Nanobody design against the Kribbella CGNR zinc finger protein

The target is the CGNR zinc finger protein from Kribbella: MSRVPTADPLLGFVLDFCNTYDLLEDPPDRLSMPLVARLADRSELPPPGLADDDLERVRAVRNQLYEVFAADSMDAQIGVLNRLFDSYGATPRLVERRSTSAALGTSAPRLAATGGSDPVARLAVASADALARAIAEGAGDRLRTCAGDPCRCVYVDRSKANRQRYCCELCNDRMASAAYRRRKAD

Starting nanobody, numbered sequentially along the chain: QVQLQESGGGLVQAGGSLRLSCAASGSISDIRVTGWYRQAPGKEREQVAGIYSDGDTEYADSVKGRFTISRDNDTVYLQMNSLKPEDTAVYYCAASHGWLISSSHRYDYWGQGTQVTVSS

A model of the two together, with the target as the first chain:
């Protein structure tokens, strides 16, 4: 049963983080440690304590999270996420809710997967946990990659029909225009 | 689902001013970034200004000092002063649930645009 996932700043972080690699930008890969820090600060992700020399490990985490959106089944999504949890040493913790969250009762703690002392592991596990929660809510089939060419952006299909193929209106327009021109040329 | 409606465009002489408005309605509580973009004939759409839900702002170098973006409740404004003929374009309001600003195309919602024409 497909559901639109509840509002979650951490899910928003994961989308932004994955889309720091965007084929329609110049340069396409905009990942930098200052950018990751700004995205994390604006999300309800606790500061991970990342250092500049963590960049290549952080890039690897981004690539691993991308595979969840690119997966073609819930079983594949689960497999990717469980490997991610294993790789980064995820442990369950009860955490206090951050001040702006209103998803459940006002004072109830939240069960979360958390990383250990390694800042990269904390980033990876928090990100994977946000995706796991979306899937557990029944939103797994709404986590997608854009069908545009070129494009590799990730998105969440929030439409009622659950049939969105492109990450944004501009990619939809680009692909509609290209299809029209191909029909005219034939 | 969010709807954006621009208003305030028009014809103005060089050196004049206009104030654009972008009214947002629908499920707006999760909007993180609202921005103004413009597209002149034959050119690519470019960012003009952006405002984050935490109040931070950004401006393109070409408009810095002349344009001011601001927000009052559900409406984002672009005050455009000292207008030049090269500011002539269709101006679009755009909004995103994410914090990552993109050059042109990753915004979740777009308005229909409002024409600004600056005569010399």
């Amino acid at each position: 049963m497909s559901r639109v996932p509840t509002a979650d700043p951490l899910l928003g972080f994961v989308l932004d983080f994955c889309n720091t690699y965007d084929l329609l930008e110049d340069p396409p890969d905009r990942l930098s440690m200052p950018l990751v820090a700004r995205l994390a600060d604006r999300s309800e992700l606790p500061p991970p304590g990342l250092a500049d020399d963590d960049l290549e490990r952080v890039r690897a985490v981004r690539n691993q999270l991308y595979e969840v959106f690119a997966a073609d089944s819930m079983d594949a999504q689960i497999g990717v996420l469980n490997r991610l949890f294993d790789s980064y040493g995820a442990t369950p913790r009860l955490v206090e809710r951050r001040s702006t969250s209103a998803a459940l009762g006002t004072s109830a703690p939240r069960l979360a997967a958390t990383g250990g002392s390694d800042p990269v592991a904390r980033l990876a596990v928090a990100s994977a946990d946000a995706l796991a929660r979306a899937i557990a809510e029944g939103a797994g089939d709404r986590l997608r990659t854009c069908a545009g060419d070129p494009c590799r952006c990730v998105y969440v299909d929030r439409s009622k029909a659950n049939r969105q193929r492109y990450c944004c209106e501009l990619c939809n327009d680009r692909m509609a225009s290209a299809a029209y021109r191909r029909r005219k040329a034939d | 689902q969010v709807q954006l409606q621009e208003s305030g465009g028009g014809l103005v002489q060089a050196g004049g001013s206009l104030r654009l408005s972008c009214a947002a309605s629908g499920s707006i509580s999760d909007i993180r970034v609202t921005g103004w973009y413009r597209q002149a004939p034959g050119k690519e759409r470019e960012q003009v200004a952006g405002i984050y839900s935490d109040g931070d702002t950004e401006y393109a170098d070409s408009v810095k000092g002349r344009f001011t973006i601001s927000r009052d409740n559900d409406t984002v404004y672009l005050q455009m002063n000292s207008l030049k003929p090269e500011d002539t374009a269709v101006y679009y309001c755009a909004a995103s649930h994410g914090w990552l600003i993109s050059s042109s195309h990753r915004y979740d919602y777009w308005g229909q645009g409002t024409q600004v024409t600056v005569s010399s």

All structures and binding effects described here are predictions, and none has been measured.

Trial 1. G98M/L100N is predicted to bind worse than the starting design, which remains the reference. In the binder's CDR3, Leu100 lies against target Asp16, Asn19, Thr20 and Leu35, whereas Asn100 contacts only Asp16. Met98 reaches target Leu15, but the salt bridge from binder Arg106 to target Asp16 is lost, as are hydrogen bonds made by binder Trp99 and Ser103. A polar side chain may cover this partly nonpolar patch less well than leucine, though the two substitutions cannot be judged separately.

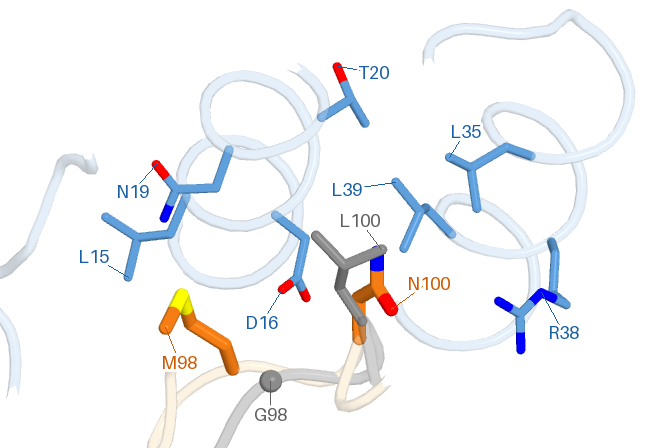
G98M/L100N near target Leu15, Asp16, Asn19, Thr20 and Leu35, with old side chains in gray, new ones in orange and target residues in blue. The close-ups each come from a single predicted structure, whose polar contacts are dashed; the text goes by what most predictions agree on, which may be fewer bonds.

Trial 2. D54N is disfavored by the calculation. Asp54 in CDR2 forms a salt bridge with target Arg42. The neutral asparagine still touches Arg42, rests on target Glu44 and hydrogen bonds to the backbone of target Asp41, but it cannot pair charges. Binder His105 also loses contact with target Asp22, Leu24 and Cys168. Since the two side chains are nearly the same shape, the missing charge is the likely cause.

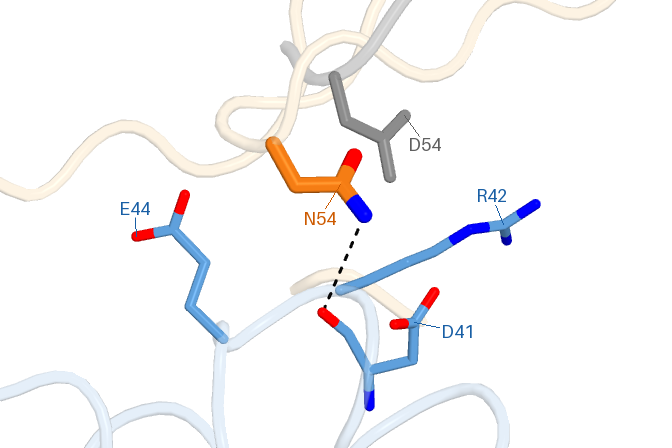
D54N with target Asp41, Arg42 and Glu44.

Trial 3. With S102R, predicted binding is weaker. Ser102 in CDR3 hydrogen bonds to target Glu25, while the arginine lies against target Asn19 instead. Binder His105 loses its hydrogen bond to target Asp22, and binder Arg106 its salt bridge to target Asp16. A long, positive side chain here seems to disturb the polar contacts of its neighbors in the loop.

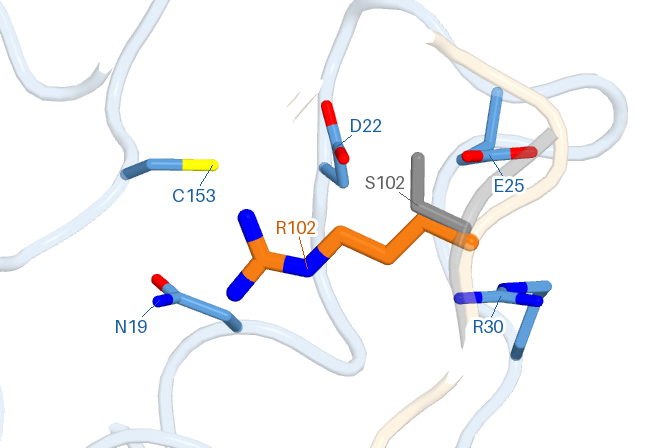
S102R with target Asn19, Asp22, Glu25 and Arg30.

Trial 4. W99F/D108H, both in CDR3, is predicted to bind more tightly and becomes the reference. Phe99 gives up the tryptophan's hydrogen bond to the backbone of target Arg42, but keeps the packing against that residue and the backbone hydrogen bond to target Asp16, and adds contact with target Ser43. Asp108 had no consistent partner, whereas His108 forms a main-chain hydrogen bond with target Glu169. Elsewhere, binder Asp30 and His97 engage target Arg158, while binder His105 leaves target Cys168 and Leu170. Removing a negative charge near Glu169 may help, as may the smaller ring at 99, but neither is tested alone.

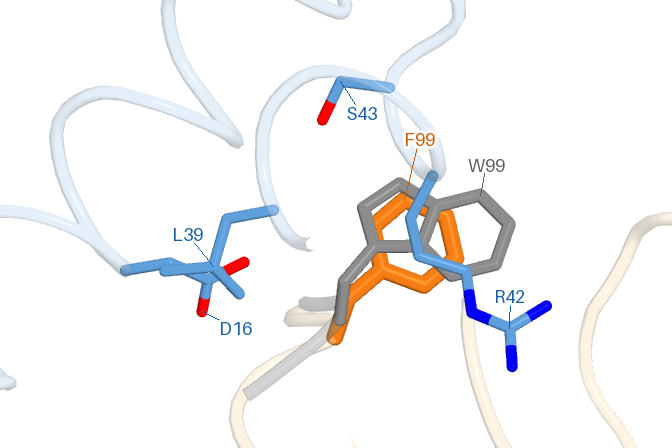
W99F with target Asp16, Leu39, Arg42 and Ser43.

Trial 5. Y52H/D56G is predicted to weaken binding greatly. In the reference, both CDR2 residues hold target Arg42, Tyr52 by packing and Asp56 through a salt bridge. The variant cannot be placed on the target with confidence, so its contacts are unknown. Shrinking the ring and deleting the carboxylate together plausibly removes too much support around the arginine.

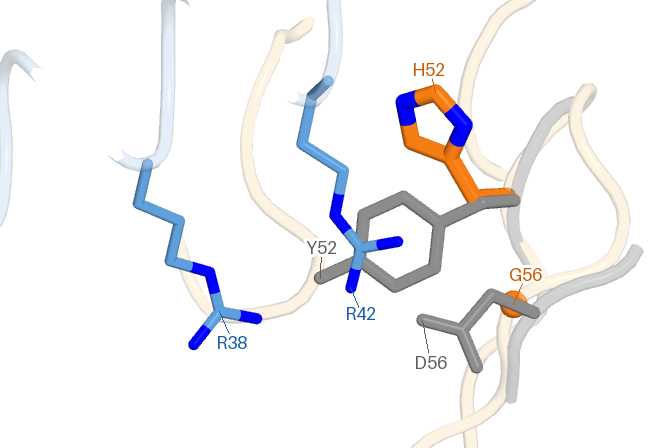
Y52H/D56G laid onto the pose of the reference, with target Arg38 and Arg42.

Trial 6. H97R/Y107R leaves predicted binding about the same, and the reference is kept. In CDR3, His97 rests against target Arg158, and Arg97 puts a like charge there. Tyr107 only grazes target Cys168, while Arg107 contacts target Asn19 and forms a salt bridge with target Asp22, although it also approaches target Arg30. The binder shifts on the target, and its His105 loses the hydrogen bond to Asp22. The new attraction and repulsions may roughly cancel.

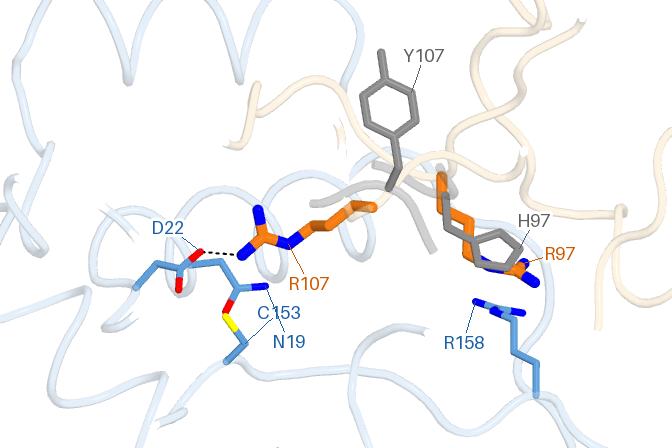
H97R/Y107R with target Asn19, Asp22 and Arg158.

Trial 7. S104P is favored by the calculation and is carried forward. Serine and proline at this CDR3 position both make only glancing contact with target Leu170, and the added contact is between neighboring binder His105 and target Glu25. The contacts explain little here. Proline restricts the backbone, so it may hold the loop in a shape that suits the target.

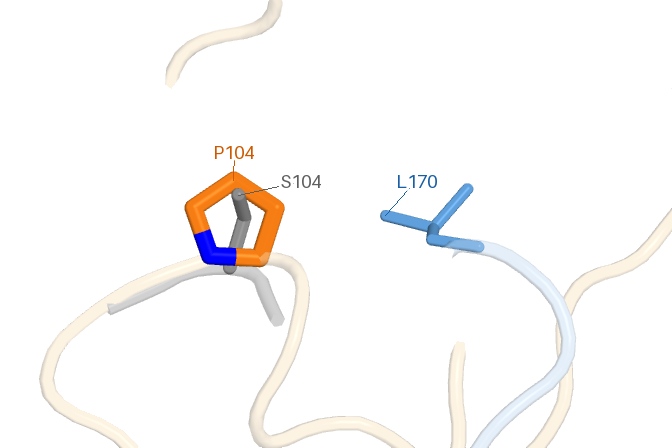
S104P with target Leu170.

Trial 8. S102D makes little difference to predicted binding, so serine stays. In the current reference, binder Ser102 hydrogen bonds to target Glu25 and Arg30. Aspartate replaces these bonds with a salt bridge to Arg30, and binder Arg106 now sits close to that same positive charge. The exchange appears even. Taken with trial 3, it suggests that this position accepts a short polar or acidic side chain more readily than a long basic one.

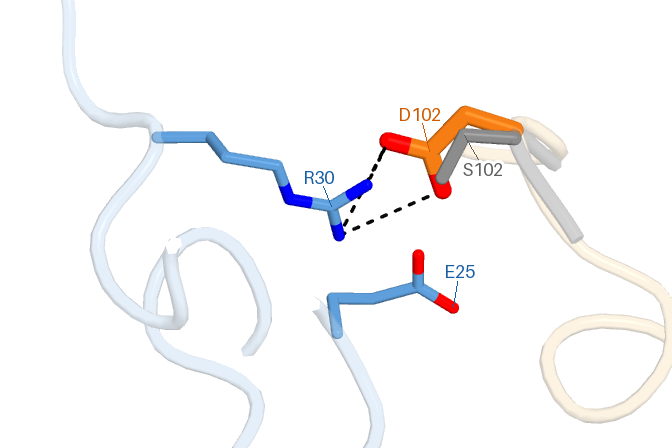
S102D with target Glu25 and Arg30.

Trial 9. R32Y is predicted to strengthen binding and gives the new reference. Arg32 in CDR1 hardly reaches target Asp8 and Pro9. Tyr32 packs against Pro9 and hydrogen bonds to the backbone of Asp8. In CDR3, Phe99 gains contact with target Pro9 and Gly12, and Leu100 trades target Asn19, Thr20 and Leu35 for Leu39. Tyrosine probably suits this spot because its ring can cover the nonpolar proline while its hydroxyl serves the exposed backbone.

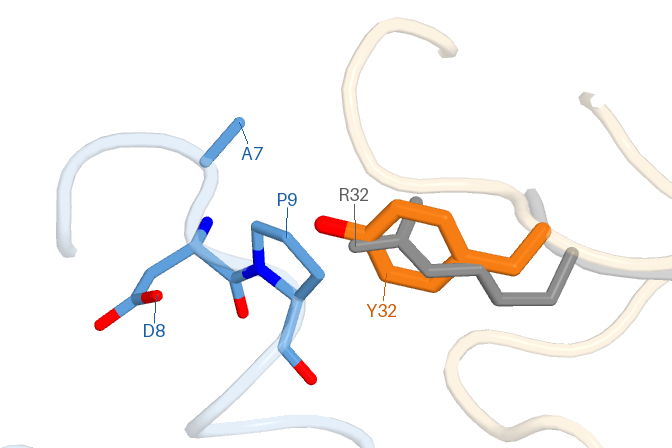
R32Y with target Ala7, Asp8 and Pro9.

Trial 10. D30F/D56M is predicted to bind far worse. Phe30 in CDR1 keeps the aspartate's contacts with target Ala7 and Arg158 and extends to target Val4 and Thr6, but the salt bridge to Arg158 is gone. Likewise, Met56 in CDR2 still touches target Arg42 without pairing with its charge. Nonpolar contact appears to be a poor replacement for these salt bridges, though the trial does not show how the cost is divided.

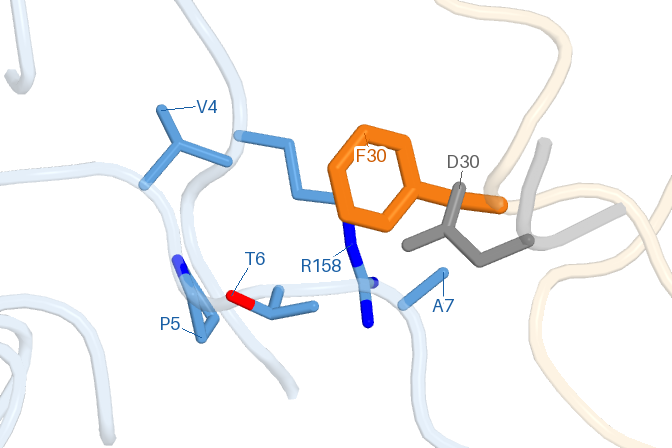
D30F with target Val4, Thr6, Ala7 and Arg158.

Trial 11. S29K/F99Y is predicted to bind more weakly. Position 29 in CDR1 only brushes target Ala7, whether it is serine or lysine. Tyr99 keeps the backbone hydrogen bond to target Asp16 and the packing on target Arg42 and Ser43, but loses the phenylalanine's contacts with target Pro9 and Gly12. The added hydroxyl may fit badly against this nonpolar stretch of helix, although an effect of the lysine cannot be excluded.

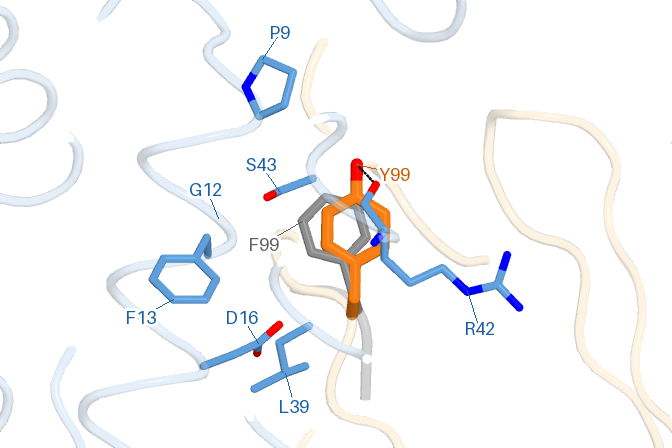
F99Y with target Pro9, Gly12, Asp16, Arg42 and Ser43.

Trial 12. For E58F, predicted binding is essentially unchanged, and the substitution is not kept. Glu58 in CDR2 is at the fringe of target Arg42, and Phe58 has no persistent contact with the target. In CDR3, His105 gains packing on target Asp22, while Phe99 loses target Pro9 and Leu100 loses target Leu39. Unlike binder Asp54, this acidic residue seems too peripheral for its charge to matter.

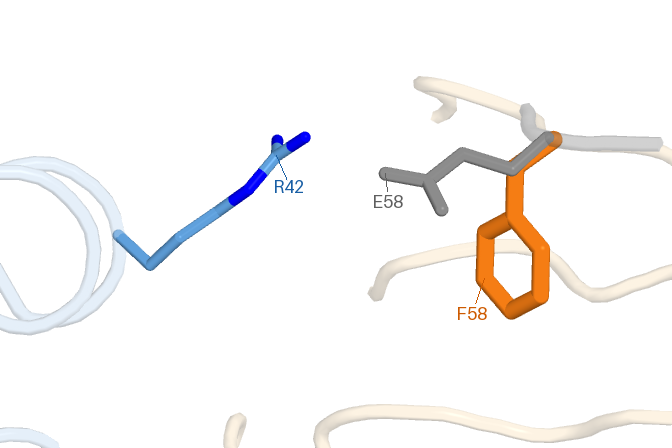
E58F with target Arg42.

Trial 13. Y52W/L100R is strongly disfavored by the calculation. Trp52 packs against target Arg42 as the tyrosine does. Arg100 retains the leucine's contacts with target Asp16 and Leu39 and adds hydrogen bonds to Asp16 and the backbone of target Asn19, but it brings a positive charge close to target Arg30. Binder His105 loses its hydrogen bond to target Asp22, and framework Trp110 loses contact with target Leu170. Charge repulsion at a partly nonpolar site is a plausible cause, though the larger ring at 52 could also contribute.

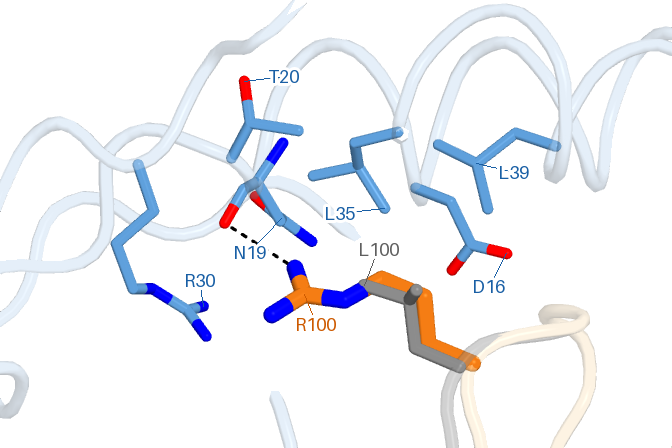
L100R with target Asp16, Asn19, Arg30 and Leu39.

Trial 14. D30Y is predicted to bind much more weakly. Tyr30 covers target Val4, Thr6, Ala7 and Arg158 and hydrogen bonds to the backbone of target Pro5, yet it gives up the salt bridge to Arg158. Binder Phe99 also loses target Gly12, and binder His108 its main-chain bond with target Glu169. This single substitution shows that replacing Asp30 can be enough for a large predicted loss, probably through the missing charge, the added bulk or both.

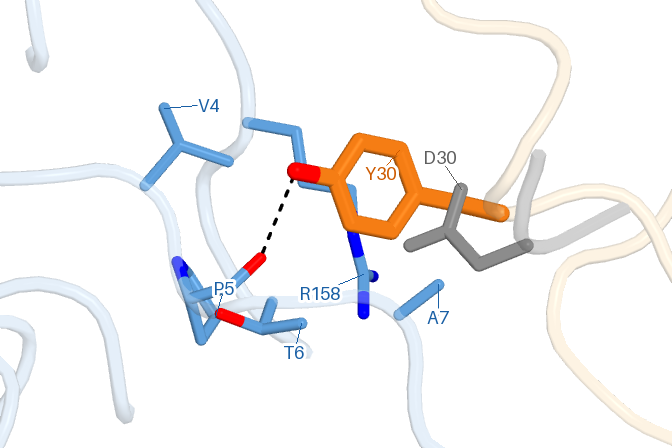
D30Y with target Val4, Pro5, Thr6, Ala7 and Arg158.

Trial 15. Predicted binding is far weaker with D30W/P104L. Trp30 spreads over target Pro5, Thr6, Ala7, Leu11 and Arg158, again without a salt bridge. Leu104, like the proline, scarcely touches target Leu170. Binder Phe99 loses target Gly12, and binder Leu100 moves from target Leu39 to Leu35. The result fits the other aromatic substitutions at position 30, and losing the proline's backbone restraint may add to the cost.

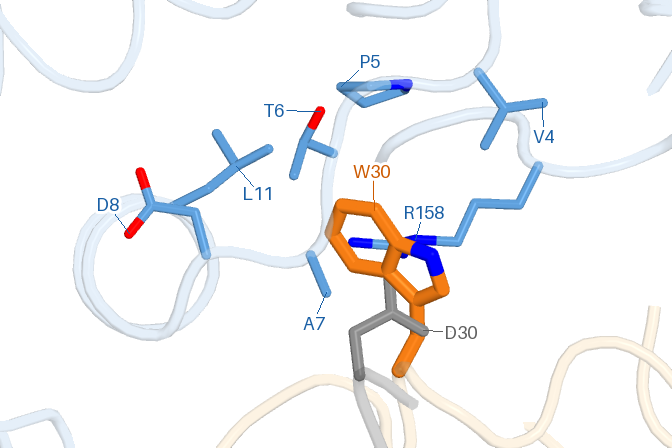
D30W with target Pro5, Thr6, Ala7, Leu11 and Arg158.

Trial 16. H108R is predicted to weaken binding substantially. Arg108 keeps the main-chain hydrogen bond with target Glu169 and adds a salt bridge to it, while binder Arg106 gains contact with target Cys153. These contacts do not account for the loss, so an added salt bridge is no guarantee of better predicted binding.

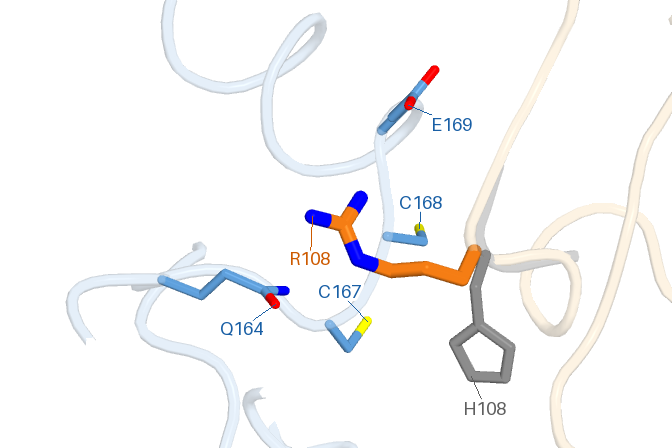
H108R with target Gln164, Cys167, Cys168 and Glu169.

The best design is the reference from trial 9, carrying R32Y/W99F/S104P/D108H. It is predicted to bind far better than the starting nanobody, and its interface is modelled with confidence.

Final sequence: QVQLQESGGGLVQAGGSLRLSCAASGSISDIYVTGWYRQAPGKEREQVAGIYSDGDTEYADSVKGRFTISRDNDTVYLQMNSLKPEDTAVYYCAASHGFLISSPHRYHYWGQGTQVTVSS

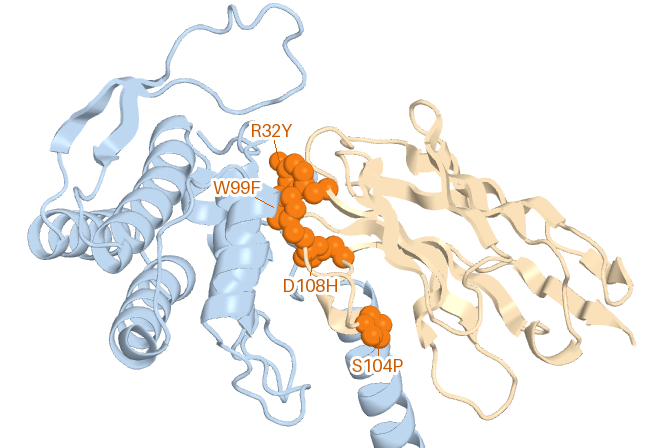
The final complex, with the target in pale blue, the binder in pale orange and the side chains that differ from the start as orange spheres.

Against this target, the predictions favor short acidic side chains facing its arginines: binder Asp30 at Arg158, and binder Asp54 and Asp56 at Arg42. Binder His97 and Tyr52 pack against Arg158 and Arg42, respectively. The evidence is most direct for Asp30 and Asp54, each of which was replaced alone. Around target Pro9, Gly12 and Leu39, the predictions favor aromatic and nonpolar side chains, with Tyr32 also bonding to the backbone of target Asp8, Phe99 reaching from Pro9 to Arg42 and Ser43, and Leu100 lying against Asp16 and Leu39.

In the rest of CDR3, the favored design has a short polar residue at 102, proline at 104, and Ser103, His105 and Arg106 as polar partners for target Glu25 and Asp22. His108, Tyr109 and framework Trp110 meet target Glu169 and Leu170. The predictions argue against aromatic residues at 30, loss of the charge at 54, and arginine at 102 or 108. From paired substitutions only, they also caution against removing the acid at 56, adding a hydroxyl at 99, or placing a polar or charged side chain at 100.